The target is S-protein homolog 13 from Arabidopsis thaliana: GRLELKNEISGVASVRKAKLAVRCWSNEDDLGWNMLKPKQSRIWKFTTMNMWPFQKTEFRCQFRSGFGTTNEDVVTVFSVKDGFRKQCGVGGDECFWVAKRDGFYLRRIVKDGGGDSRKKYVDVLKSKWVWKW

The starting design is a 92-residue minibinder: QPLLSPEELARLRAELLERMQREFERDRRRYGLPGNVARSAEERAARRARRGDGEEVEADVDPMDAEEFEAMLEDFAEADLESFLEQLEAQQ

Predicted structure:
């Protein structure tokens, strides 16, 4: 499996507000806090097990940008559950998330059958940033 | 005339930093595994050696150490100060 988080926050006057802090964990590992400057990514690679008792691979994250947090305290960003897997690319084995100025997005790769060799994608808004002061 | 005196700004900055520290500590207790706050390079290396083979998460960049984590808290406290001042100015 693969999880990528990318900071695409742009169009802001404050460098500090363009930063993204993220902490992710699974049932077995806490991946710790990472701070992403604009255009930076963090990538985690892991083995997903489909056999009992290892059928529960799931990663959850907390996010903070200079514009606040996600609406829910914890966001599931990767899961082997069927309802979640259909939202991510490569048979649900790779998930790509993008932070933008207005919120946090899931990036889905859309294959163009029309012969265009460039990959296309659609970013789906999952949460706006919420600032609570 | 300025919205806040230099002394008022300093107090607000300190309050926002303290609030930020409390929020991150609350979240560490609520959602984290014990001891997985920012770690030194030596501690991260020891953890990798101890894990061995198996279901291991490979990260392209290691998480923050304690110094980097503190700097991040200060950055977000300052970002909150900026947002608060913007909101205060808009209320005039």
């Amino acid at each position: 499996g693969r999880l990528e988080l990318k900071n695409e926050i742009s169009g802001v006057a404050s460098v500090r507000k363009a930063k993204l802090a993220v902490r992710c964990w699974s049932n077995e590992d806490d991946l710790g806090w990472n701070m992403l400057k604009p255009k930076q990514s963090r990538i985690w690679k892991f083995t997903t097990m489909n056999m009992w008792p290892f059928q529960k691979t799931e990663f959850r994250c907390q996010f903070r940008s200079g514009f606040g947090t996600t609406n829910e305290d914890v966001v599931t960003v990767f899961s082997v559950k069927d309802g979640f897997r259909k939202q991510c690319g490569v048979g649900g084995d790779e998930c790509f998330w993008v932070a933008k100025r207005d919120g946090f997005y899931l990036r889905r790769i859309v294959k163009d059958g029309g012969g265009d060799s460039r990959k296309k994608y659609v970013d789906v808004l999952k949460s706006k940033w919420v600032w609570k002061w | 005339q300025p919205l806040l005196s230099p002394e008022e700004l300093a107090r607000l900055r300190a309050e926002l930093l303290e609030r930020m520290q409390r929020e991150f500590e609350r979240d560490r207790r609520r959602y984290g595994l014990p001891g997985n706050v920012a770690r030194s390079a030596e501690e991260r290396a020891a953890r990798r050696a101890r894990r061995g083979d198996g279901e291991e998460v490979e990260a392209d960049v290691d998480p923050m150490d304690a110094e980097e984590f503190e700097a991040m808290l200060e950055d977000f406290a300052e970002a909150d100060l900026e947002s608060f001042l913007e909101q205060l100015e808009a209320q005039q």

The binder's first helix lies across target W25, W33, Q62, R64 and W133. A short strand and the following loop pair with the target backbone at K45, I43 and W33, while the third helix covers target A21, M35 and W131 and presents acidic side chains to R16, K17 and K19. All structures and binding changes described here are computational predictions rather than experimental observations. Mutations are always in the binder, and each mutant is compared with the baseline, the best design up to that point.

E56->V with M64->L is predicted to improve binding. Loop residue E56 only grazes target K45 and F46, whereas V56 forms backbone hydrogen bonds with target T47. Valine favors extended conformations and may lengthen the strand pairing. L64 keeps methionine's contacts with target W33, N34 and M35. Both mutations enter the baseline.

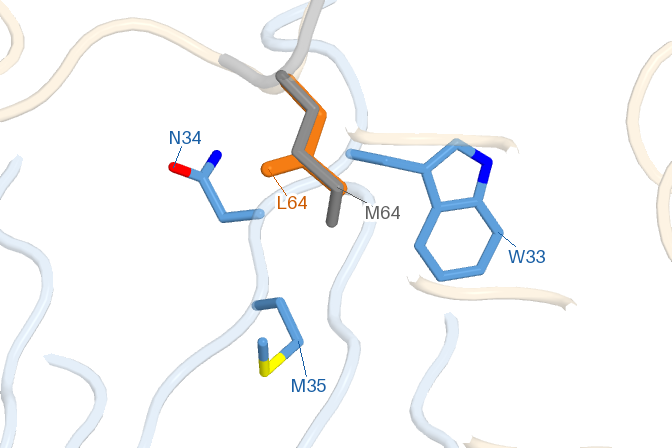
M64->L beside target W33, N34 and M35, with the old side chain in gray, the new one in orange and target residues in blue. In every panel, a dashed line is a polar contact in that particular model; the text follows the consensus of the predictions, so the two can differ.

L16->F with D53->G is also predicted to be beneficial. In the first helix, F16 rests on target W133 as leucine does, possibly adding an aromatic interaction. Position 53 has no stable target contact in either form, but glycine may relax the loop. Binder L33 gains packing against target R23 and W25, and the pair is carried forward.

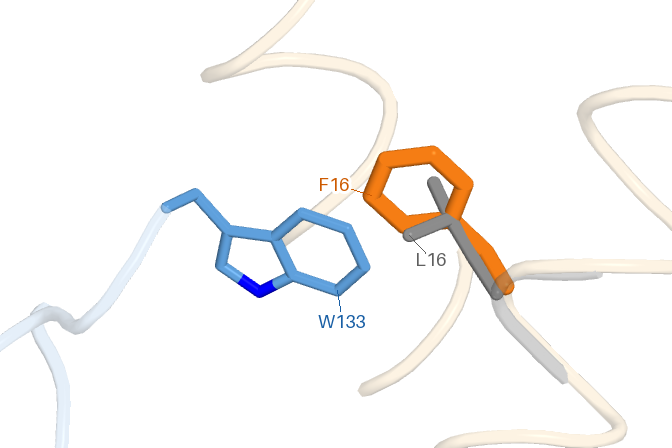
L16->F beside target W133.

D80->Q and Q87->R, both in the third helix, are predicted to impair binding. Q80 exchanges aspartate's hydrogen bond to target W131 for bonds to G66 and W133, and packs on both tryptophans. R87 largely loses glutamine's contact with target W131. The new interactions may not repay those lost at W131, and the baseline stands.

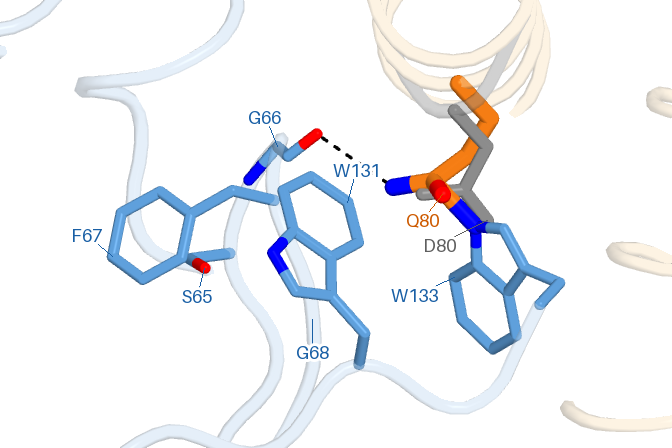
D80->Q near target G66, W131 and W133.

In the first helix, R19->L with F24->D is predicted to be deleterious. Position 19 still touches target W133, but D24 gives up phenylalanine's packing on target W33 and R64, and binder E23 loses its salt bridge to that arginine. Replacing a well-packed ring with a small charged group is the likelier cause. Neither mutation is kept.

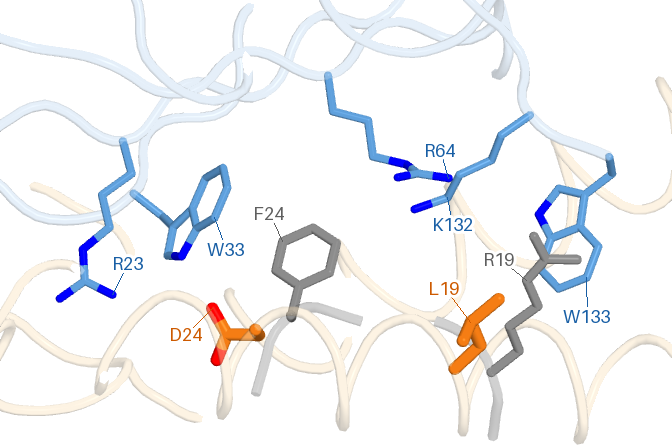
F24->D and R19->L with target R23, W33, R64, K132 and W133.

Combining A38->Y with E58->F is predicted to impair binding. Loop residue A38 brushes target D30, L31 and G32, while tyrosine finds no steady partner. F58 retains the backbone bond to target K45 and adds packing, so the local contacts do not explain the result. The salt bridge from binder R51 to target E28 is lost elsewhere, and the pair is dropped.

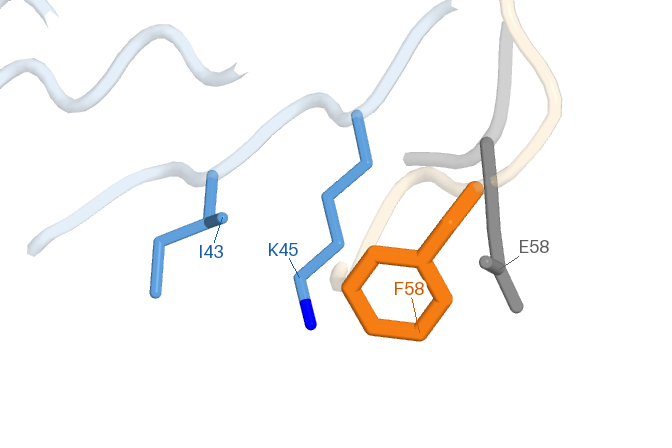
E58->F beside target I43 and K45.

The third-helix mutations M72->T and E82->T are predicted to be deleterious and are not retained. Methionine spans target A21, W33 and M35, whereas threonine reaches only M35. T82 loses glutamate's hydrogen bond to target S14 and salt bridge with R16. Threonine is probably too short for either role, and its branching suits a helix poorly.

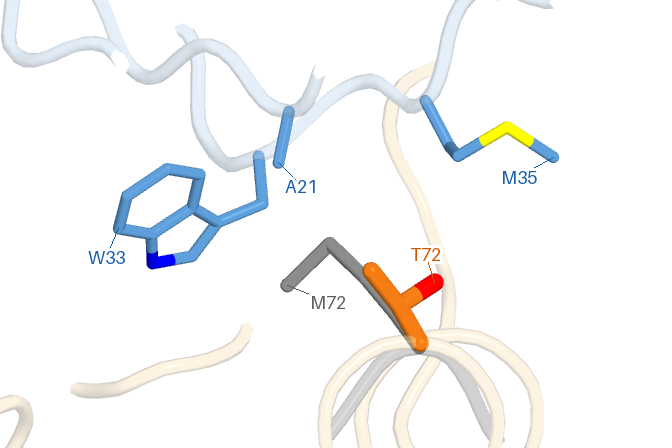
M72->T with target A21, W33 and M35.

The reversion L64->M, together with E78->D, is predicted to impair binding. M64 adds contact with target M35, and D78 in the third helix adds a salt bridge with target R16, so neither site shows an obvious defect. The cost may lie elsewhere, as binder R30 loses its salt bridge with target D73. The baseline keeps L64 and E78.

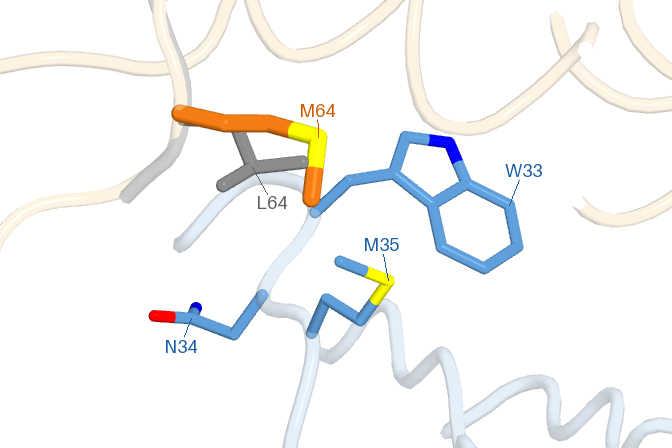
L64->M beside target W33, N34 and M35.

Y31->N with V61->I is predicted to be deleterious, leaving the baseline unchanged. At the end of the first helix, tyrosine packs on target W25, Q62 and V74 and hydrogen-bonds to D73. Asparagine bonds to target R23 and Q62 but no longer reaches D73 or V74, suggesting that this patch prefers a large ring. Loop residue 61 contacts target R42 in both forms.

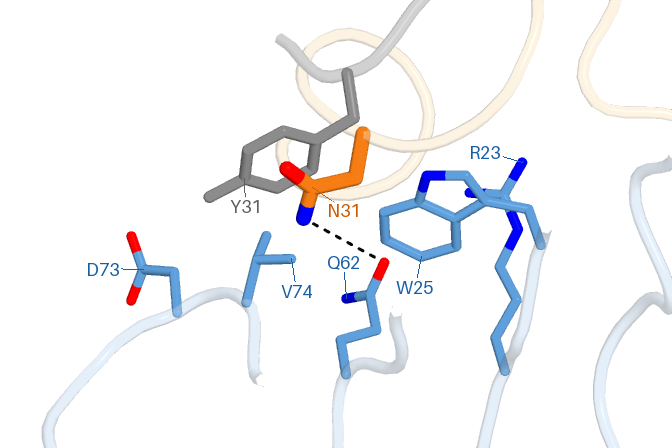
Y31->N among target R23, W25, Q62, D73 and V74.

D27->Y with D80->M is predicted to impair binding severely. In the first helix, Y27 trades aspartate's hydrogen bond to target Q62 for contacts with D73 and V74. M80 lies against target W131 and W133 without the hydrogen bond to W131. Bulk appears a poor substitute for these short polar contacts, although the two effects cannot be separated. Both aspartates stay.

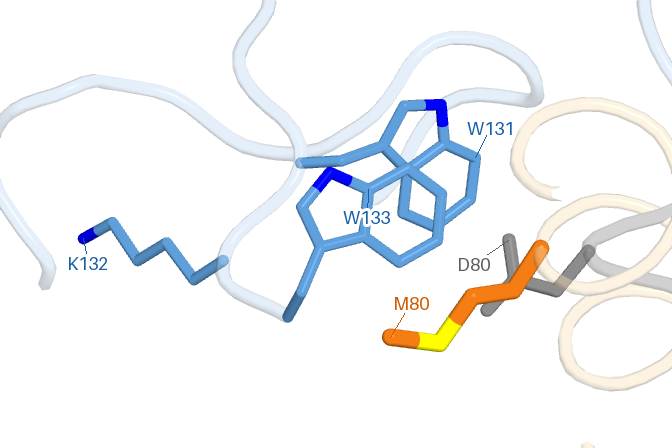
D80->M beside target W131, K132 and W133.

R19->Q paired with P34->L is predicted to be deleterious. Q19 preserves the contact with target W133, while loop residue 34 swaps packing on target D30 for a backbone bond to R23. Binder M20, E23 and F24 all lose contact with target R64, perhaps because removing the rigid proline lets the first helix shift. The mutant is set aside.

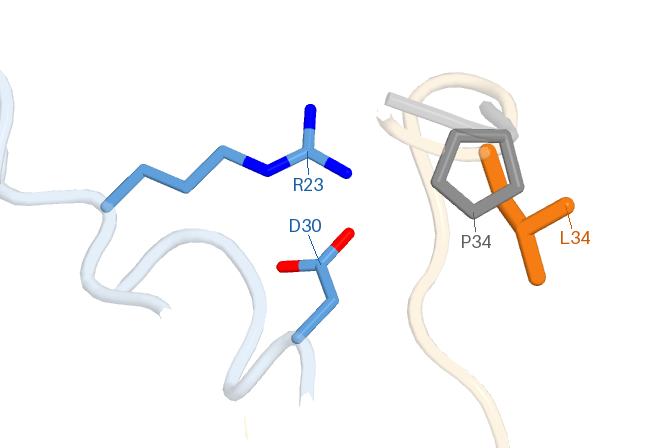
P34->L with target R23 and D30.

G54->V and D80->W together are predicted to be strongly deleterious, and neither is adopted. Loop residue V54 packs on target E28 and M49, which glycine scarcely reaches. W80 contacts target S65, G66, G68 and W131 but lacks the hydrogen bond to W131. The glutamine and methionine variants share that loss, which suggests the bond matters, though each carries a second mutation.

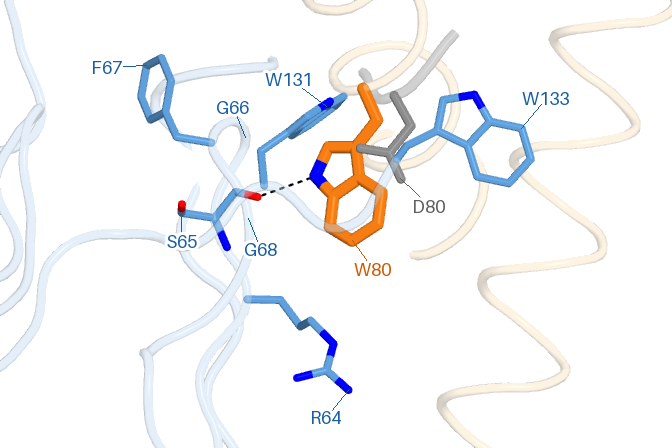
D80->W near target S65, G66, G68 and W131.

E55->T with A59->I is predicted to impair binding. T55 escapes the nearby negative charges of target E28 and D29 and keeps a hydrogen bond to T57, but loses the one to S26. On the strand, I59 gains packing on target L31. The polar contacts of E55 may be worth more than the repulsion costs, and the baseline is retained.

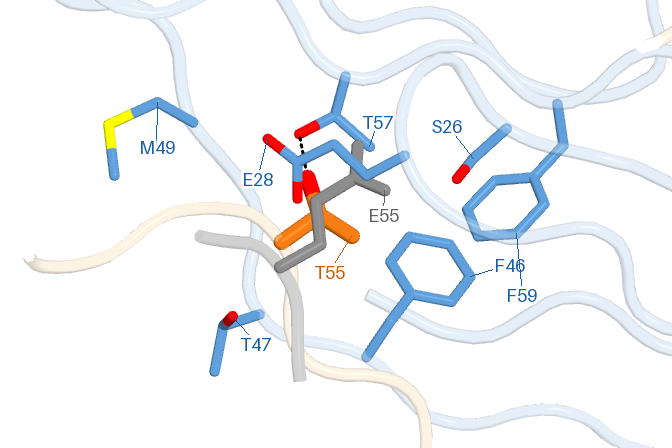
E55->T among target S26, E28, T57 and F59.

Introducing R30->Y and G35->Y is predicted to be deleterious. The first helix loses the salt bridge from R30 to target D73, and the following loop loses the backbone bond from G35 to target R23. Neither tyrosine settles against the target, so these losses probably go uncompensated. The pair is discarded.

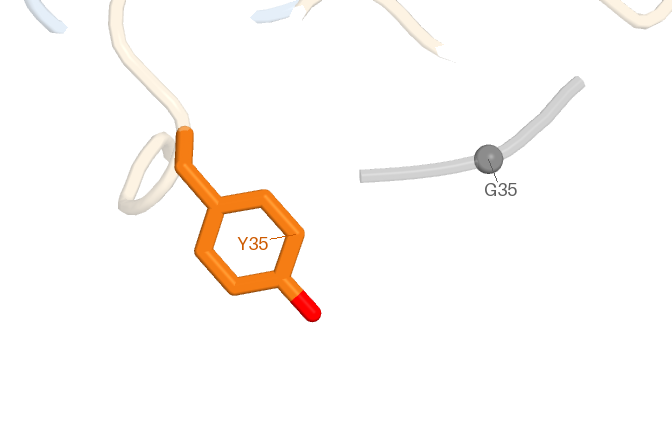
G35->Y, with the old binder laid onto the new pose and no target residue close enough to draw.

R19->Q with G35->S is predicted to improve binding slightly. Q19 still packs on target W133, and S35 keeps the backbone bond to target R23. Binder E23 gains a salt bridge with target K132, and binder N36 a hydrogen bond to target R23, which may explain the small advantage. Since R19->Q also appears in the P34->L mutant of the same baseline, the opposite outcomes point to the accompanying loop mutations. Q19 and S35 join the baseline.

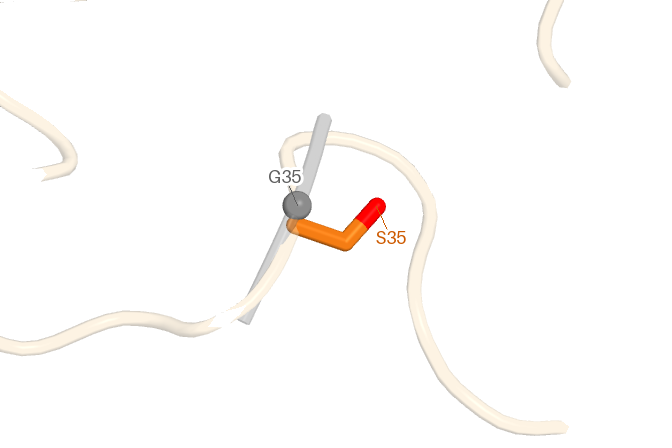
G35->S, with no target residue close enough to draw.

Q19->R with E55->Q is predicted to impair binding. R19 adds a hydrogen bond to the backbone of target K132, but binder E23 loses its salt bridge to that lysine. Q55 sheds the negative charge and keeps the bond to target S26, while exchanging the bond to T57 for one to the T47 backbone. As with threonine, an incomplete set of glutamate's hydrogen bonds may contribute. Neither mutation is kept.

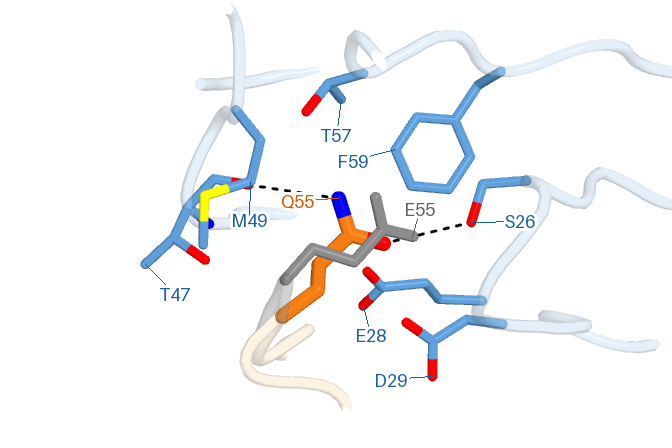
E55->Q among target S26, E28, D29, T47 and T57.

The best design carries L16->F, R19->Q, G35->S, D53->G, E56->V and M64->L. Together these are predicted to improve binding greatly over the start, and the interface is modelled with confidence.

Its sequence is: QPLLSPEELARLRAEFLEQMQREFERDRRRYGLPSNVARSAEERAARRARRGGGEVVEADVDPLDAEEFEAMLEDFAEADLESFLEQLEAQQ

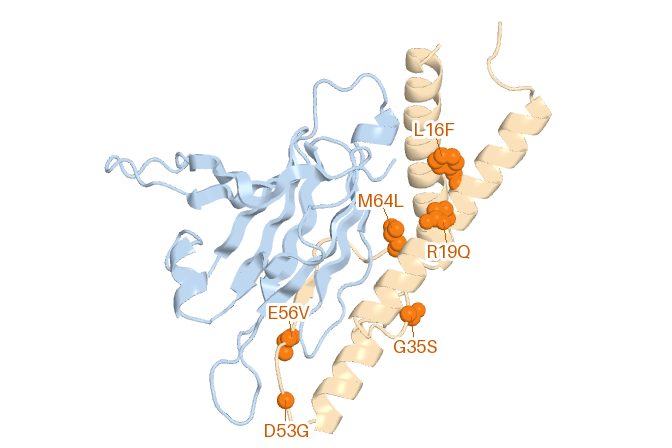
The final complex, with the target in pale blue, the binder in pale orange and side chains that differ from the start as orange spheres.

The predictions favor a binder that combines backbone pairing with cover for the target's tryptophans. Binder V56, E58, D60 and L64 pair with target T47, K45, I43 and W33, respectively. Large hydrophobic or aromatic side chains supply the packing: F16 on target W133, F24 on W33 and R64, Y31 on W25 and V74, and M72 and F76 on A21 and M35. Polar contacts surround these patches, with short acids at binder positions 27 and 80 for target Q62 and W131, arginine at 30 for D73, and glutamates at 23 for R64 and K132 and at 55 for S26 and T57. An acidic third helix complements target R16, K17 and K19.

Because the mutations come in pairs, preferences at single positions remain inferences. With that limit, the predictions favor keeping binder P34 and a small residue at 35, and they disfavor bulk at 27 or 80, short polar residues at 24, 31 or 72, and removal of the charges at 30, 55 or 82.